The most distinctive feature of this site was a phenylalanine on a target helix, with an arginine and an alanine close by on the same helix and a proline-containing loop beside it. The target was a response regulator transcription factor from the Terrabacteria group, possibly one domain of a longer protein. The binder was a 93-residue minibinder.

Target sequence: MCAIAASRVLVVEDDGTVRGFLGRALESGGYVPVPVRTGEEALQVLHAQRGIAAALIDGLLPDMHGVRLADAILDSPKGQSVAICFVSGAVHDPKAGAGGVSALGKPVRVAELLTAVDALVQWRRGGGSPPDQRRAALRHLEQEFLVGP

Starting binder sequence: SREAEALAERAELFEPDMDELSDEEVREMYRYLKGLIEQFIREMERHGLAGEVRRLFEELRRAYRRGDFDAMRRLFKRLFREILRAKREADRQ

Modelled complex:
Amino acid sequence: MCAIAASRVLVVEDDGTVRGFLGRALESGGYVPVPVRTGEEALQVLHAQRGIAAALIDGLLPDMHGVRLADAILDSPKGQSVAICFVSGAVHDPKAGAGGVSALGKPVRVAELLTAVDALVQWRRGGGSPPDQRRAALRHLEQEFLVGP
Amino acid sequence: SREAEALAERAELFEPDMDELSDEEVREMYRYLKGLIEQFIREMERHGLAGEVRRLFEELRRAYRRGDFDAMRRLFKRLFREILRAKREADRQ
């Protein structure tokens, strides 16, 4: 019996340096980063790969707003169990959201990132949340802390 | 400050891997970090600890303008080490 595999974390970020930083920070916490540049690529990876535990989503992506990507993840069968953490300049303090949906401010700090991801993994291990609760949490976070284009 | 802590974390995580970065990745790193480095230098001036970081950053800026990516890799490694040294010293004050 192999040890429990490290959780895989999708990193959706267009800026190569930010994407590289998030990946290295995740690795330092024992996670396996799966880096992509766009929302479309994120959805393709989610469809094609197994074991994605969480997605770190930049608020603005070259092809869509990060909230729209989160909606698409929650609409997909594989995405029902995927935790969501936004990374946004509009967020000043880390936000622990309900339903496996949270947010971090820029510039991202390693300890805050790992604390947020650890909590999201625990949410998954606890069985997650019903889809309606997750969508409500996303709407609440969007209204209170995230801004559209 | 939060920005100085953020820069120090990036210095720590990127320094070991600088030689593995492509020329484009090195160029992107300069664009991303230059503002954080400038802010760090201003903060370190209040501690009297900005001198070497400023000197290395000016050399890095010149290497960037001439497209000398090998020099940039070397200068980033030295700069990250000095950022970490200055940060540790500032924290002790």
């Amino acid at each position: 019996m192999c040890a429990i595999a490290a959780s895989r974390v999708l990193v959706v970020e267009d800026d190569g340096t930010v994407r590289g930083f998030l990946g290295r920070a995740l690795e330092s916490g024992g996670y396996v980063p799966v880096p992509v540049r766009t929302g479309e690529e994120a959805l393709q990876v989610l469809h094609a790969q197994r074991g994605i535990a969480a997605a770190l989503i930049d608020g603005l992506l070259p092809d869509m707003h990060g909230v729209r990507l989160a909606d698409a993840i929650l609409d997909s069968p594989k995405g029902q169990s995927v935790a969501i953490c936004f990374v946004s300049g509009a967020v000043h303090d880390p936000k622990a959201g309900a339903g496996g949906v949270s947010a971090l401010g820029k510039p991202v700090r390693v300890a805050e990132l790992l604390t947020a991801v650890d909590a999201l993994v625990q949410w998954r291990r606890g069985g997650g949340s019903p889809p309606d609760q997750r969508r409500a949490a996303l709407r609440h976070l969007e209204q209170e802390f995230l801004v559209g284009p | 400050s939060r920005e100085a802590e953020a820069l120090a974390e990036r210095a720590e995580l990127f320094e070991p891997d600088m030689d593995e970065l492509s020329d484009e990745e090195v160029r992107e790193m300069y664009r991303y970090l230059k503002g954080l480095i400038e802010q760090f230098i201003r903060e370190m001036e209040r501690h009297g600890l900005a001198g070497e970081v400023r000197r290395l950053f000016e050399e890095l800026r010149r290497a960037y303008r001439r497209g000398d990516f090998d020099a940039m890799r070397r200068l980033f490694k030295r700069l990250f080490r000095e950022i970490l040294r200055a940060k540790r010293e500032a924290d002790r004050q």

The phenylalanine was F21, and the binder's first helix lay across it. In the starting design, binder residues R10, L13 and F14 packed on F21, while binder E9 paired with target R109 and also bonded to the backbone of V110. At one end of that helix, binder R2 formed a salt bridge with target E112 and bonded to the backbone of P107. The binder's second helix met target T17 and V18 through E28, M29 and Y32. Every structure and binding effect described here was a model prediction, and experiments might show something different.

## Trial 1: E5→W and M29→N

The first mutant combined E5→W on helix 1 with M29→N on helix 2. In this variant, the bond with the target was predicted to be much weaker than in the running best, which was still the starting design. Binder E5 had rested against target R109, and the backbone of M29 had hydrogen-bonded to T17. The model could not place the mutant reliably, so its new contacts are unknown. A bulky, greasy tryptophan may have suited the charged surroundings of R109 poorly, but the two substitutions cannot be separated.

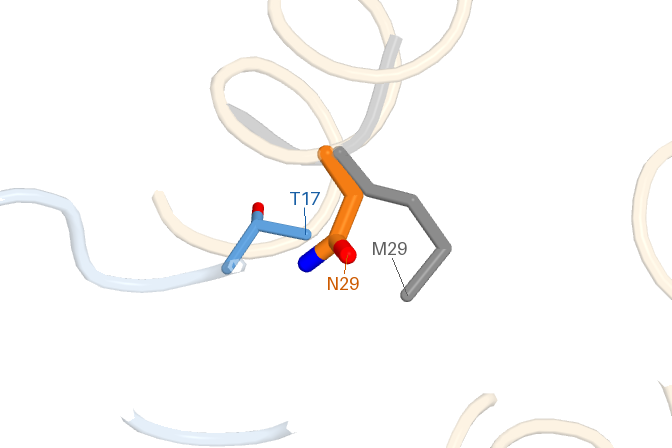
Binder M29→N laid onto the earlier pose near target T17, with the old side chain gray, the new one orange and the target blue. Each close-up shows one of several predicted models, with close polar atoms joined by dashes; the text goes by what most predictions agree on, which may be fewer bonds.

## Trial 2: E5→Y and E28→N

This mutant paired E5→Y with E28→N, at the start of the contact between helix 2 and the target. Looking at the pair, the predicted binding verdict was strongly unfavorable, and the running best stayed in place. Binder E5 had packed on R109, while the backbone of E28 had bonded to T17. No trustworthy placement emerged for either new side chain. Tyrosine's large ring may have been a poor substitute for a slim, polar side chain beside R109; the share owed to E28→N is unknown.

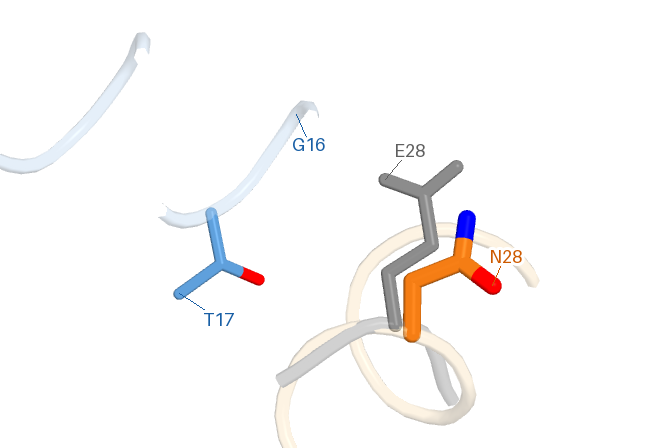
Binder E28→N laid onto the earlier pose, near target G16 and T17.

## Trial 3: E5→M and Y32→M

Here E5→M was joined by Y32→M in the middle of helix 2. Carrying both, the binder was probably a much weaker one than the running best, which was kept. Binder Y32 had packed on target T17 and V18, and E5 on R109. The mutant's pose was too uncertain to show what replaced those contacts. Methionine lacks both the aromatic ring of tyrosine and the polar end of glutamate, so either loss could have contributed.

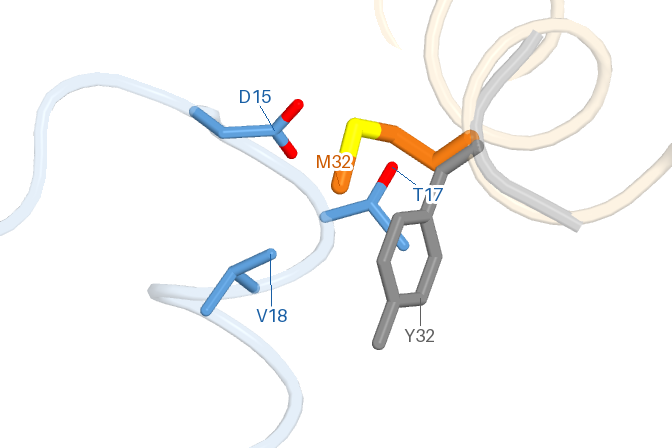
Binder Y32→M laid onto the earlier pose, near target D15, T17 and V18.

## Trial 4: L36→Q and F57→Y

This mutant carried L36→Q on helix 2 and F57→Y on helix 3, both away from the target. In this variant, the bond with the target was predicted to be stronger than in the running best, so both substitutions were carried forward. Neither position touched the target before or after. Elsewhere, binder E5 gained a salt bridge with R109, while R2 stopped packing on that same arginine. These small exchanges do not clearly explain the gain, nor do they show which substitution mattered.

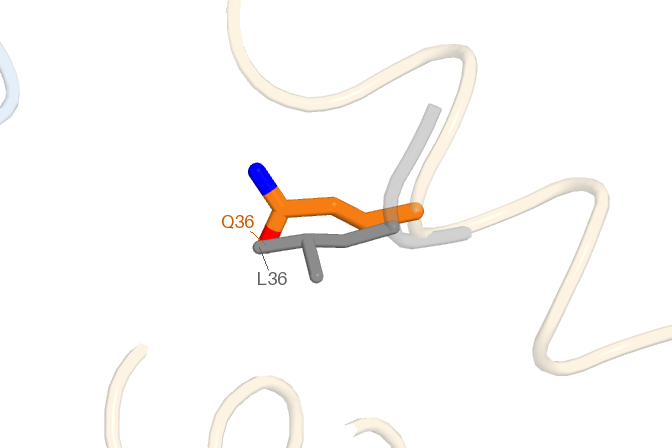
Binder L36→Q, with no target residue close enough to be drawn.

## Trial 5: E9→A and F14→M

Two helix 1 residues changed together: E9→A and F14→M. Looking at the pair, the predicted binding verdict was strongly unfavorable, and the running best was unchanged. Binder E9 had held R109 by a salt bridge and the backbone of V110 by a hydrogen bond; F14 had packed on T17, G20, F21 and R24. The mutant had no dependable pose. Alanine can provide neither the charge nor the hydrogen bond of glutamate, a likely though unisolated cause.

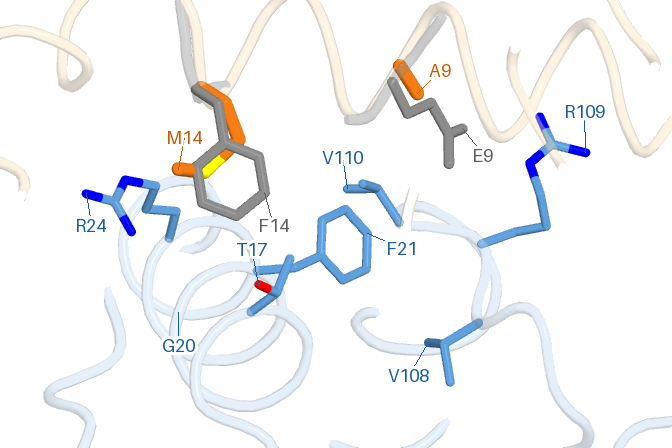
Binder E9→A and F14→M laid onto the earlier pose, near target T17, G20, F21, R24, V108, R109 and V110.

## Trial 6: R10→W and E38→R

This mutant combined R10→W, in the center of helix 1, with E38→R on helix 2. Carrying both, the binder was probably weaker than the running best, which was retained. Binder R10 had packed on F21 and bonded to the backbone of V108. W10 packed on F21 and T17 but lost the V108 bond, which may have cost more than the added aromatic surface returned. Binder F14 also left T17, and binder D17 left R24. R38 had no steady contact with the target.

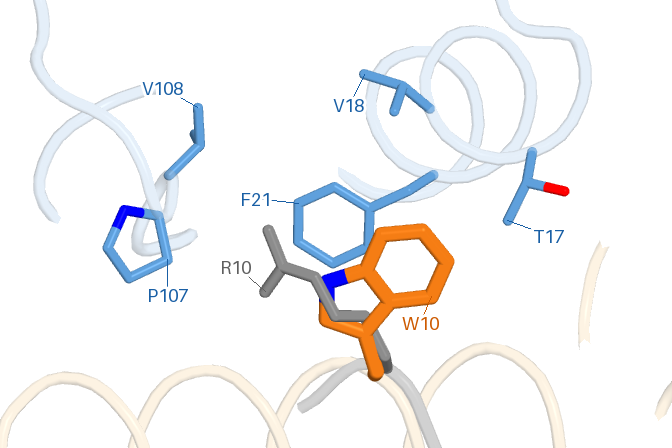
Binder R10→W, near target T17, V18, F21, P107 and V108.

## Trial 7: A6→Q and E9→M

Both substitutions, A6→Q and E9→M, lay on helix 1 facing the target's loop. In this variant, the bond with the target was predicted to be much weaker than in the running best, which stood. Binder A6 had packed on P107, and E9 had bound R109 and the backbone of V110. The new placement was unreliable. Methionine is uncharged and could not have kept the salt bridge with R109, although the larger side chain at position 6 may also have interfered.

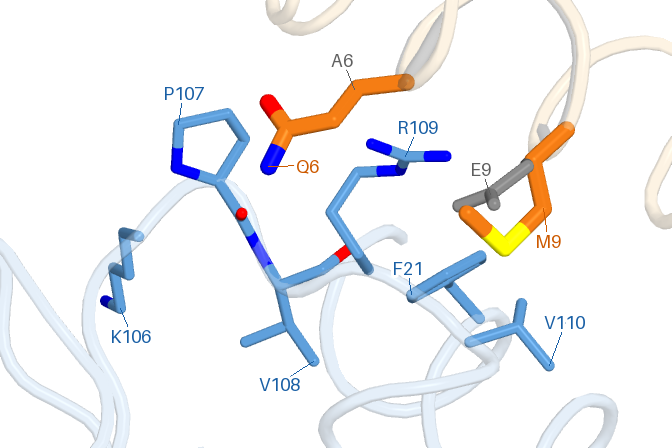
Binder A6→Q and E9→M laid onto the earlier pose, near target F21, K106, P107, V108, R109 and V110.

## Trial 8: R10→E and R61→E

This mutant reversed two charges, with R10→E on helix 1 and R61→E on helix 3. Looking at the pair, the predicted binding verdict was unfavorable, and the running best remained. E10 still packed on F21 but no longer bonded to the backbone of V108, a plausible reason for the loss. Binder E5 also gave up its salt bridge with R109. Position 61 had no steady target contact in either form.

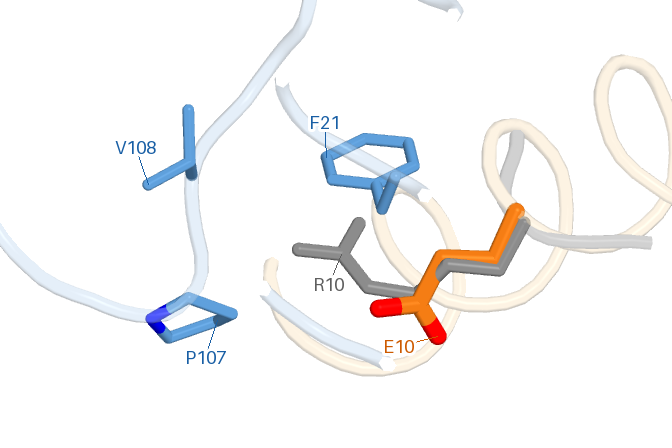
Binder R10→E, near target F21, P107 and V108.

## Trial 9: L13→V and F14→Q

Neighboring helix 1 residues changed here, as L13→V and F14→Q. Carrying both, the binder was probably a much weaker one than the running best, which was kept. Binder L13 had packed on F21, R24 and A25, and F14 on T17, G20, F21 and R24. The mutant's contacts could not be read with confidence. Valine is smaller than leucine and glutamine is polar, so the pair probably offered F21 less hydrophobic cover.

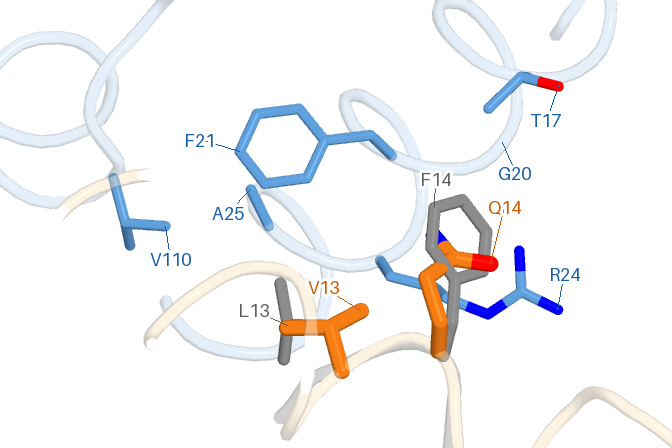
Binder L13→V and F14→Q laid onto the earlier pose, near target T17, G20, F21, R24, A25 and V110.

## Trial 10: E5→L and R10→Y

This mutant placed E5→L and R10→Y on the same helix. In this variant, the bond with the target was predicted to be weaker than in the running best, which was unchanged. L5 still packed on R109 but, being uncharged, lost the salt bridge. Y10 still packed on F21 but lost the bond to V108's backbone. The loss of these polar links is the likeliest explanation, though their shares cannot be divided. Binder F14 also moved off T17.

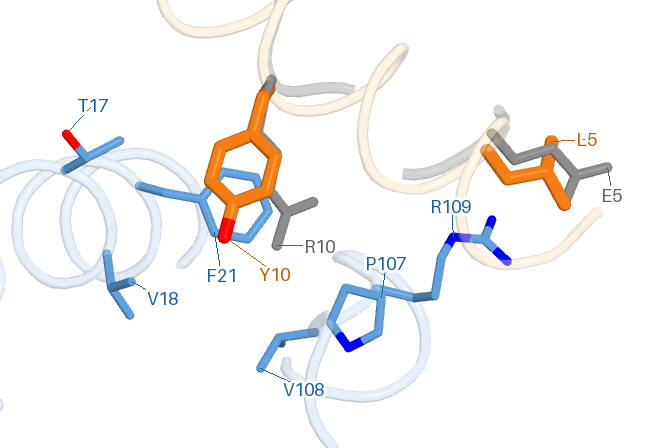
Binder E5→L and R10→Y, near target T17, V18, F21, P107, V108 and R109.

## Trial 11: R10→W and L33→F

R10→W returned, this time with L33→F on helix 2. Looking at the pair, the predicted binding verdict was favorable, and both substitutions were carried forward. The binder shifted on the target. W10 now packed on F21, A25, V108 and V110 and bonded to the backbone of V108, while F33 packed on F21, which L33 had not touched. Binder R2 gained a bond to the backbone of G105, and E3 reached P107; E5 lost its salt bridge with R109. More aromatic surface around F21 probably helped, but the pair was not tested apart.

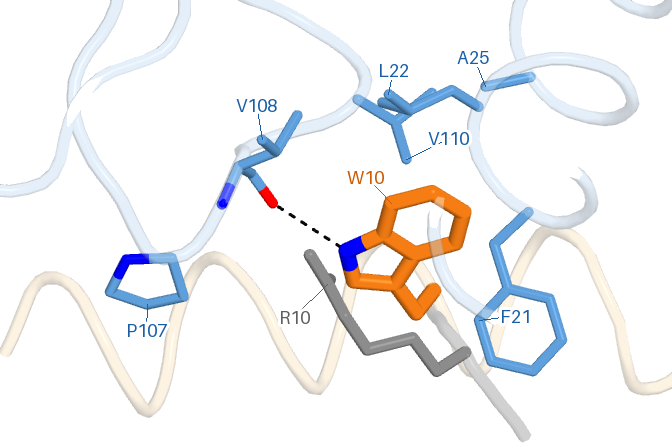
Binder R10→W, near target F21, L22, A25, P107, V108 and V110.

## Trial 12: E9→Q and L21→Y

This mutant joined E9→Q on helix 1 to L21→Y in a binder loop. Carrying both, the binder was probably a much weaker one than the running best, which stayed. Q9 kept its packing on R109 and V110 and its bonds to the backbone of V110 and A111, but not the salt bridge. Y21 gained a hydrogen bond and packing with target R24, where L21 had made only marginal contact. Losing the negative charge opposite R109 is the likeliest cause.

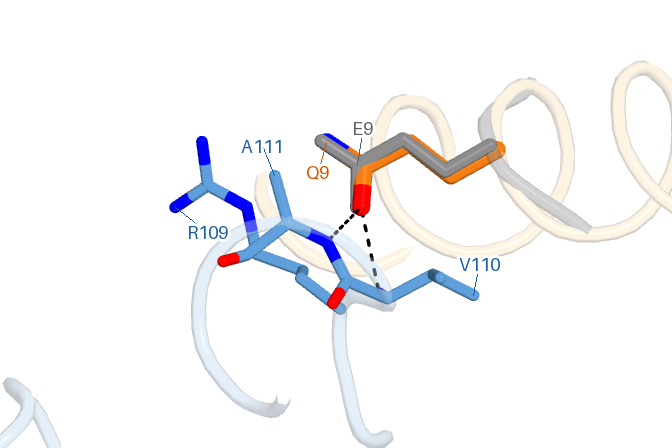
Binder E9→Q, near target R109, V110 and A111.

## Trial 13: R2→S and E28→F

Here R2→S, near the start of helix 1, accompanied E28→F on helix 2. In this variant, the bond with the target was predicted to be much weaker than in the running best, which was retained. Binder R2 had paired with E112 and bonded to the backbone of G105 and P107; S2 made only slight contact with R109. F28 packed on D15, T17, V18 and F21, yet this broader contact did not rescue the mutant. Serine is short and uncharged, which probably explains the lost anchoring at position 2.

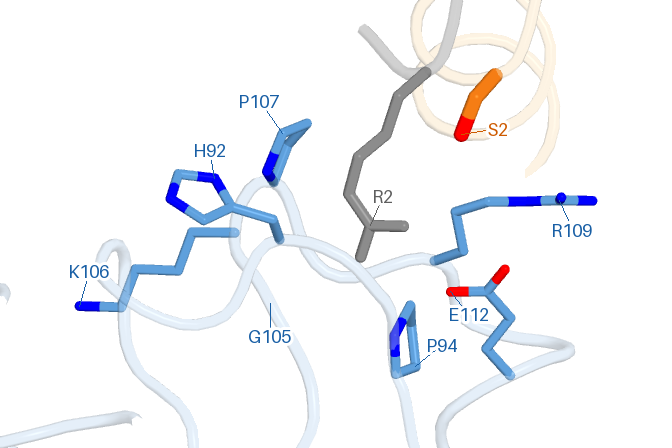
Binder R2→S, near target H92, P94, G105, K106, P107, R109 and E112.

## Trial 14: W10→Y and Q36→W

This mutant exchanged one aromatic for another in W10→Y and added Q36→W on helix 2. Looking at the pair, the predicted binding verdict was strongly unfavorable, and the running best held. Y10 kept F21 but lost A25, V108, V110 and the bond to V108's backbone. W36 newly packed on P107, while binder R2 and E3 lost contacts around the loop. Tyrosine's smaller ring may have covered too little, though W36 could also have disturbed the fit.

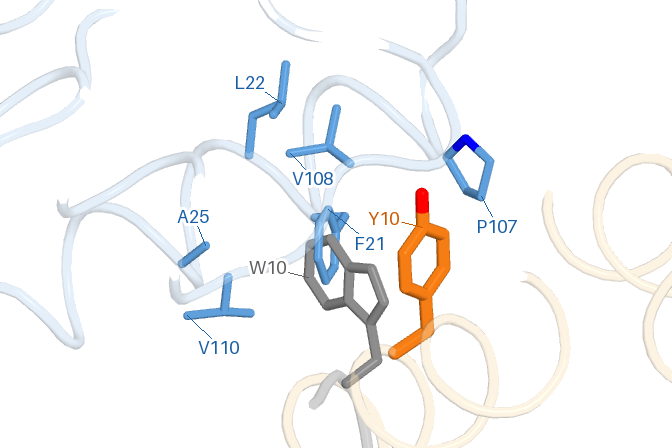
Binder W10→Y, near target F21, L22, A25, P107, V108 and V110.

## Trial 15: E5→F and F33→L

The substitutions were E5→F on helix 1 and F33→L on helix 2. Carrying both, the binder was probably a much weaker one than the running best, which was unchanged. Binder E5 had packed on R109, and F33 on F21. No reliable pose was found. Phenylalanine brought no polarity to the R109 contact, while leucine removed an aromatic partner from F21; either could have contributed.

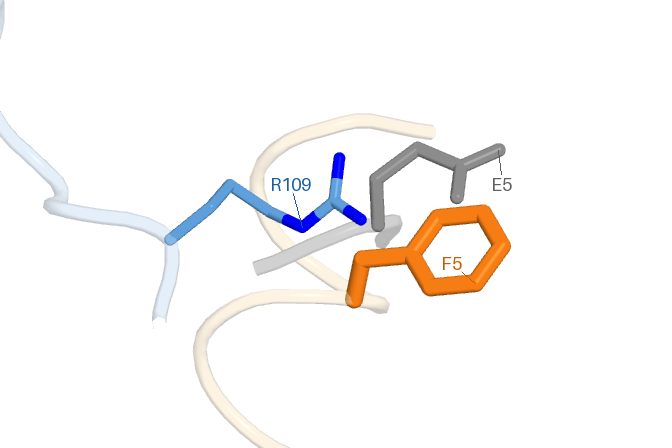
Binder E5→F laid onto the earlier pose, near target R109.

## Trial 16: E5→Q and L84→K

This mutant combined E5→Q on helix 1 with L84→K on helix 4. In this variant, the bond with the target was predicted to be stronger than in the running best, so both substitutions were adopted. Q5 packed on R109 as E5 had, and position 84 had no steady target contact either way. Glutamine keeps glutamate's length and polarity without its charge, which may explain why the contact survived. The contacts do not explain the gain itself.

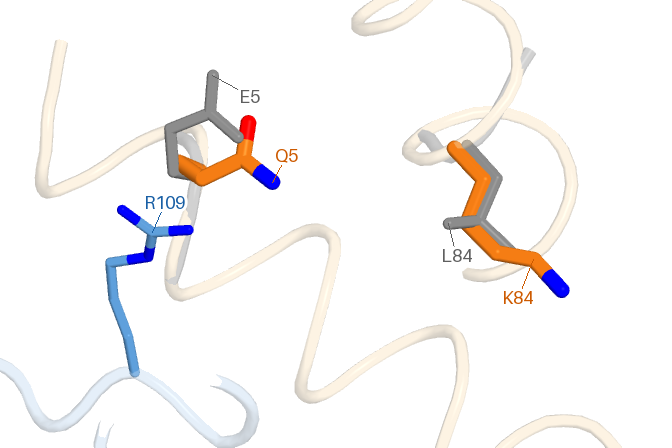
Binder E5→Q and L84→K, near target R109.

## Final design

The mutant from trial 16 was the overall best, and was predicted to bind far better than the starting design. It carried E5→Q, R10→W, L33→F, L36→Q, F57→Y and L84→K.

Final binder sequence: SREAQALAEWAELFEPDMDELSDEEVREMYRYFKGQIEQFIREMERHGLAGEVRRLYEELRRAYRRGDFDAMRRLFKRLFREIKRAKREADRQ

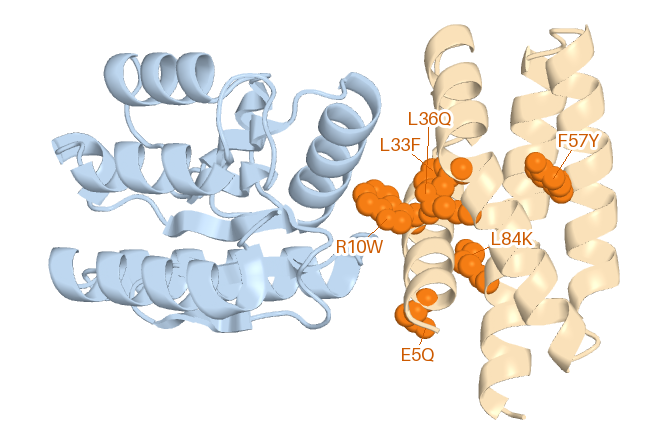
The whole final complex, with the target pale blue, the binder pale orange and the side chains that differ from the start shown as orange spheres.

## What this target wants from a binder

The predictions favored an aromatic and hydrophobic cover over target F21, bordered by charged and polar contacts to the loop. Binder positions 10, 13, 14, 32 and 33 supplied the cover. Tryptophan at position 10 looked best when it also bonded to the backbone of V108: it accompanied a gain with F33 but a loss with R38, and glutamate and tyrosine both fared worse there. Leucine at 13 and aromatics at 14, 32 and 33 were favored, though their replacements were always tested in pairs.

At position 9, the predictions favored glutamate opposite R109; alanine, methionine and glutamine all accompanied large losses. At position 2, arginine suited E112 and the nearby loop backbone, while serine did not appear to. Position 5 favored a slim polar side chain, with glutamine in the best design, over large or hydrophobic ones. Small alanine at position 6 and glutamate at position 28 also seemed worth keeping, with less certainty. The gains that came with changes away from the interface remain unexplained by contacts.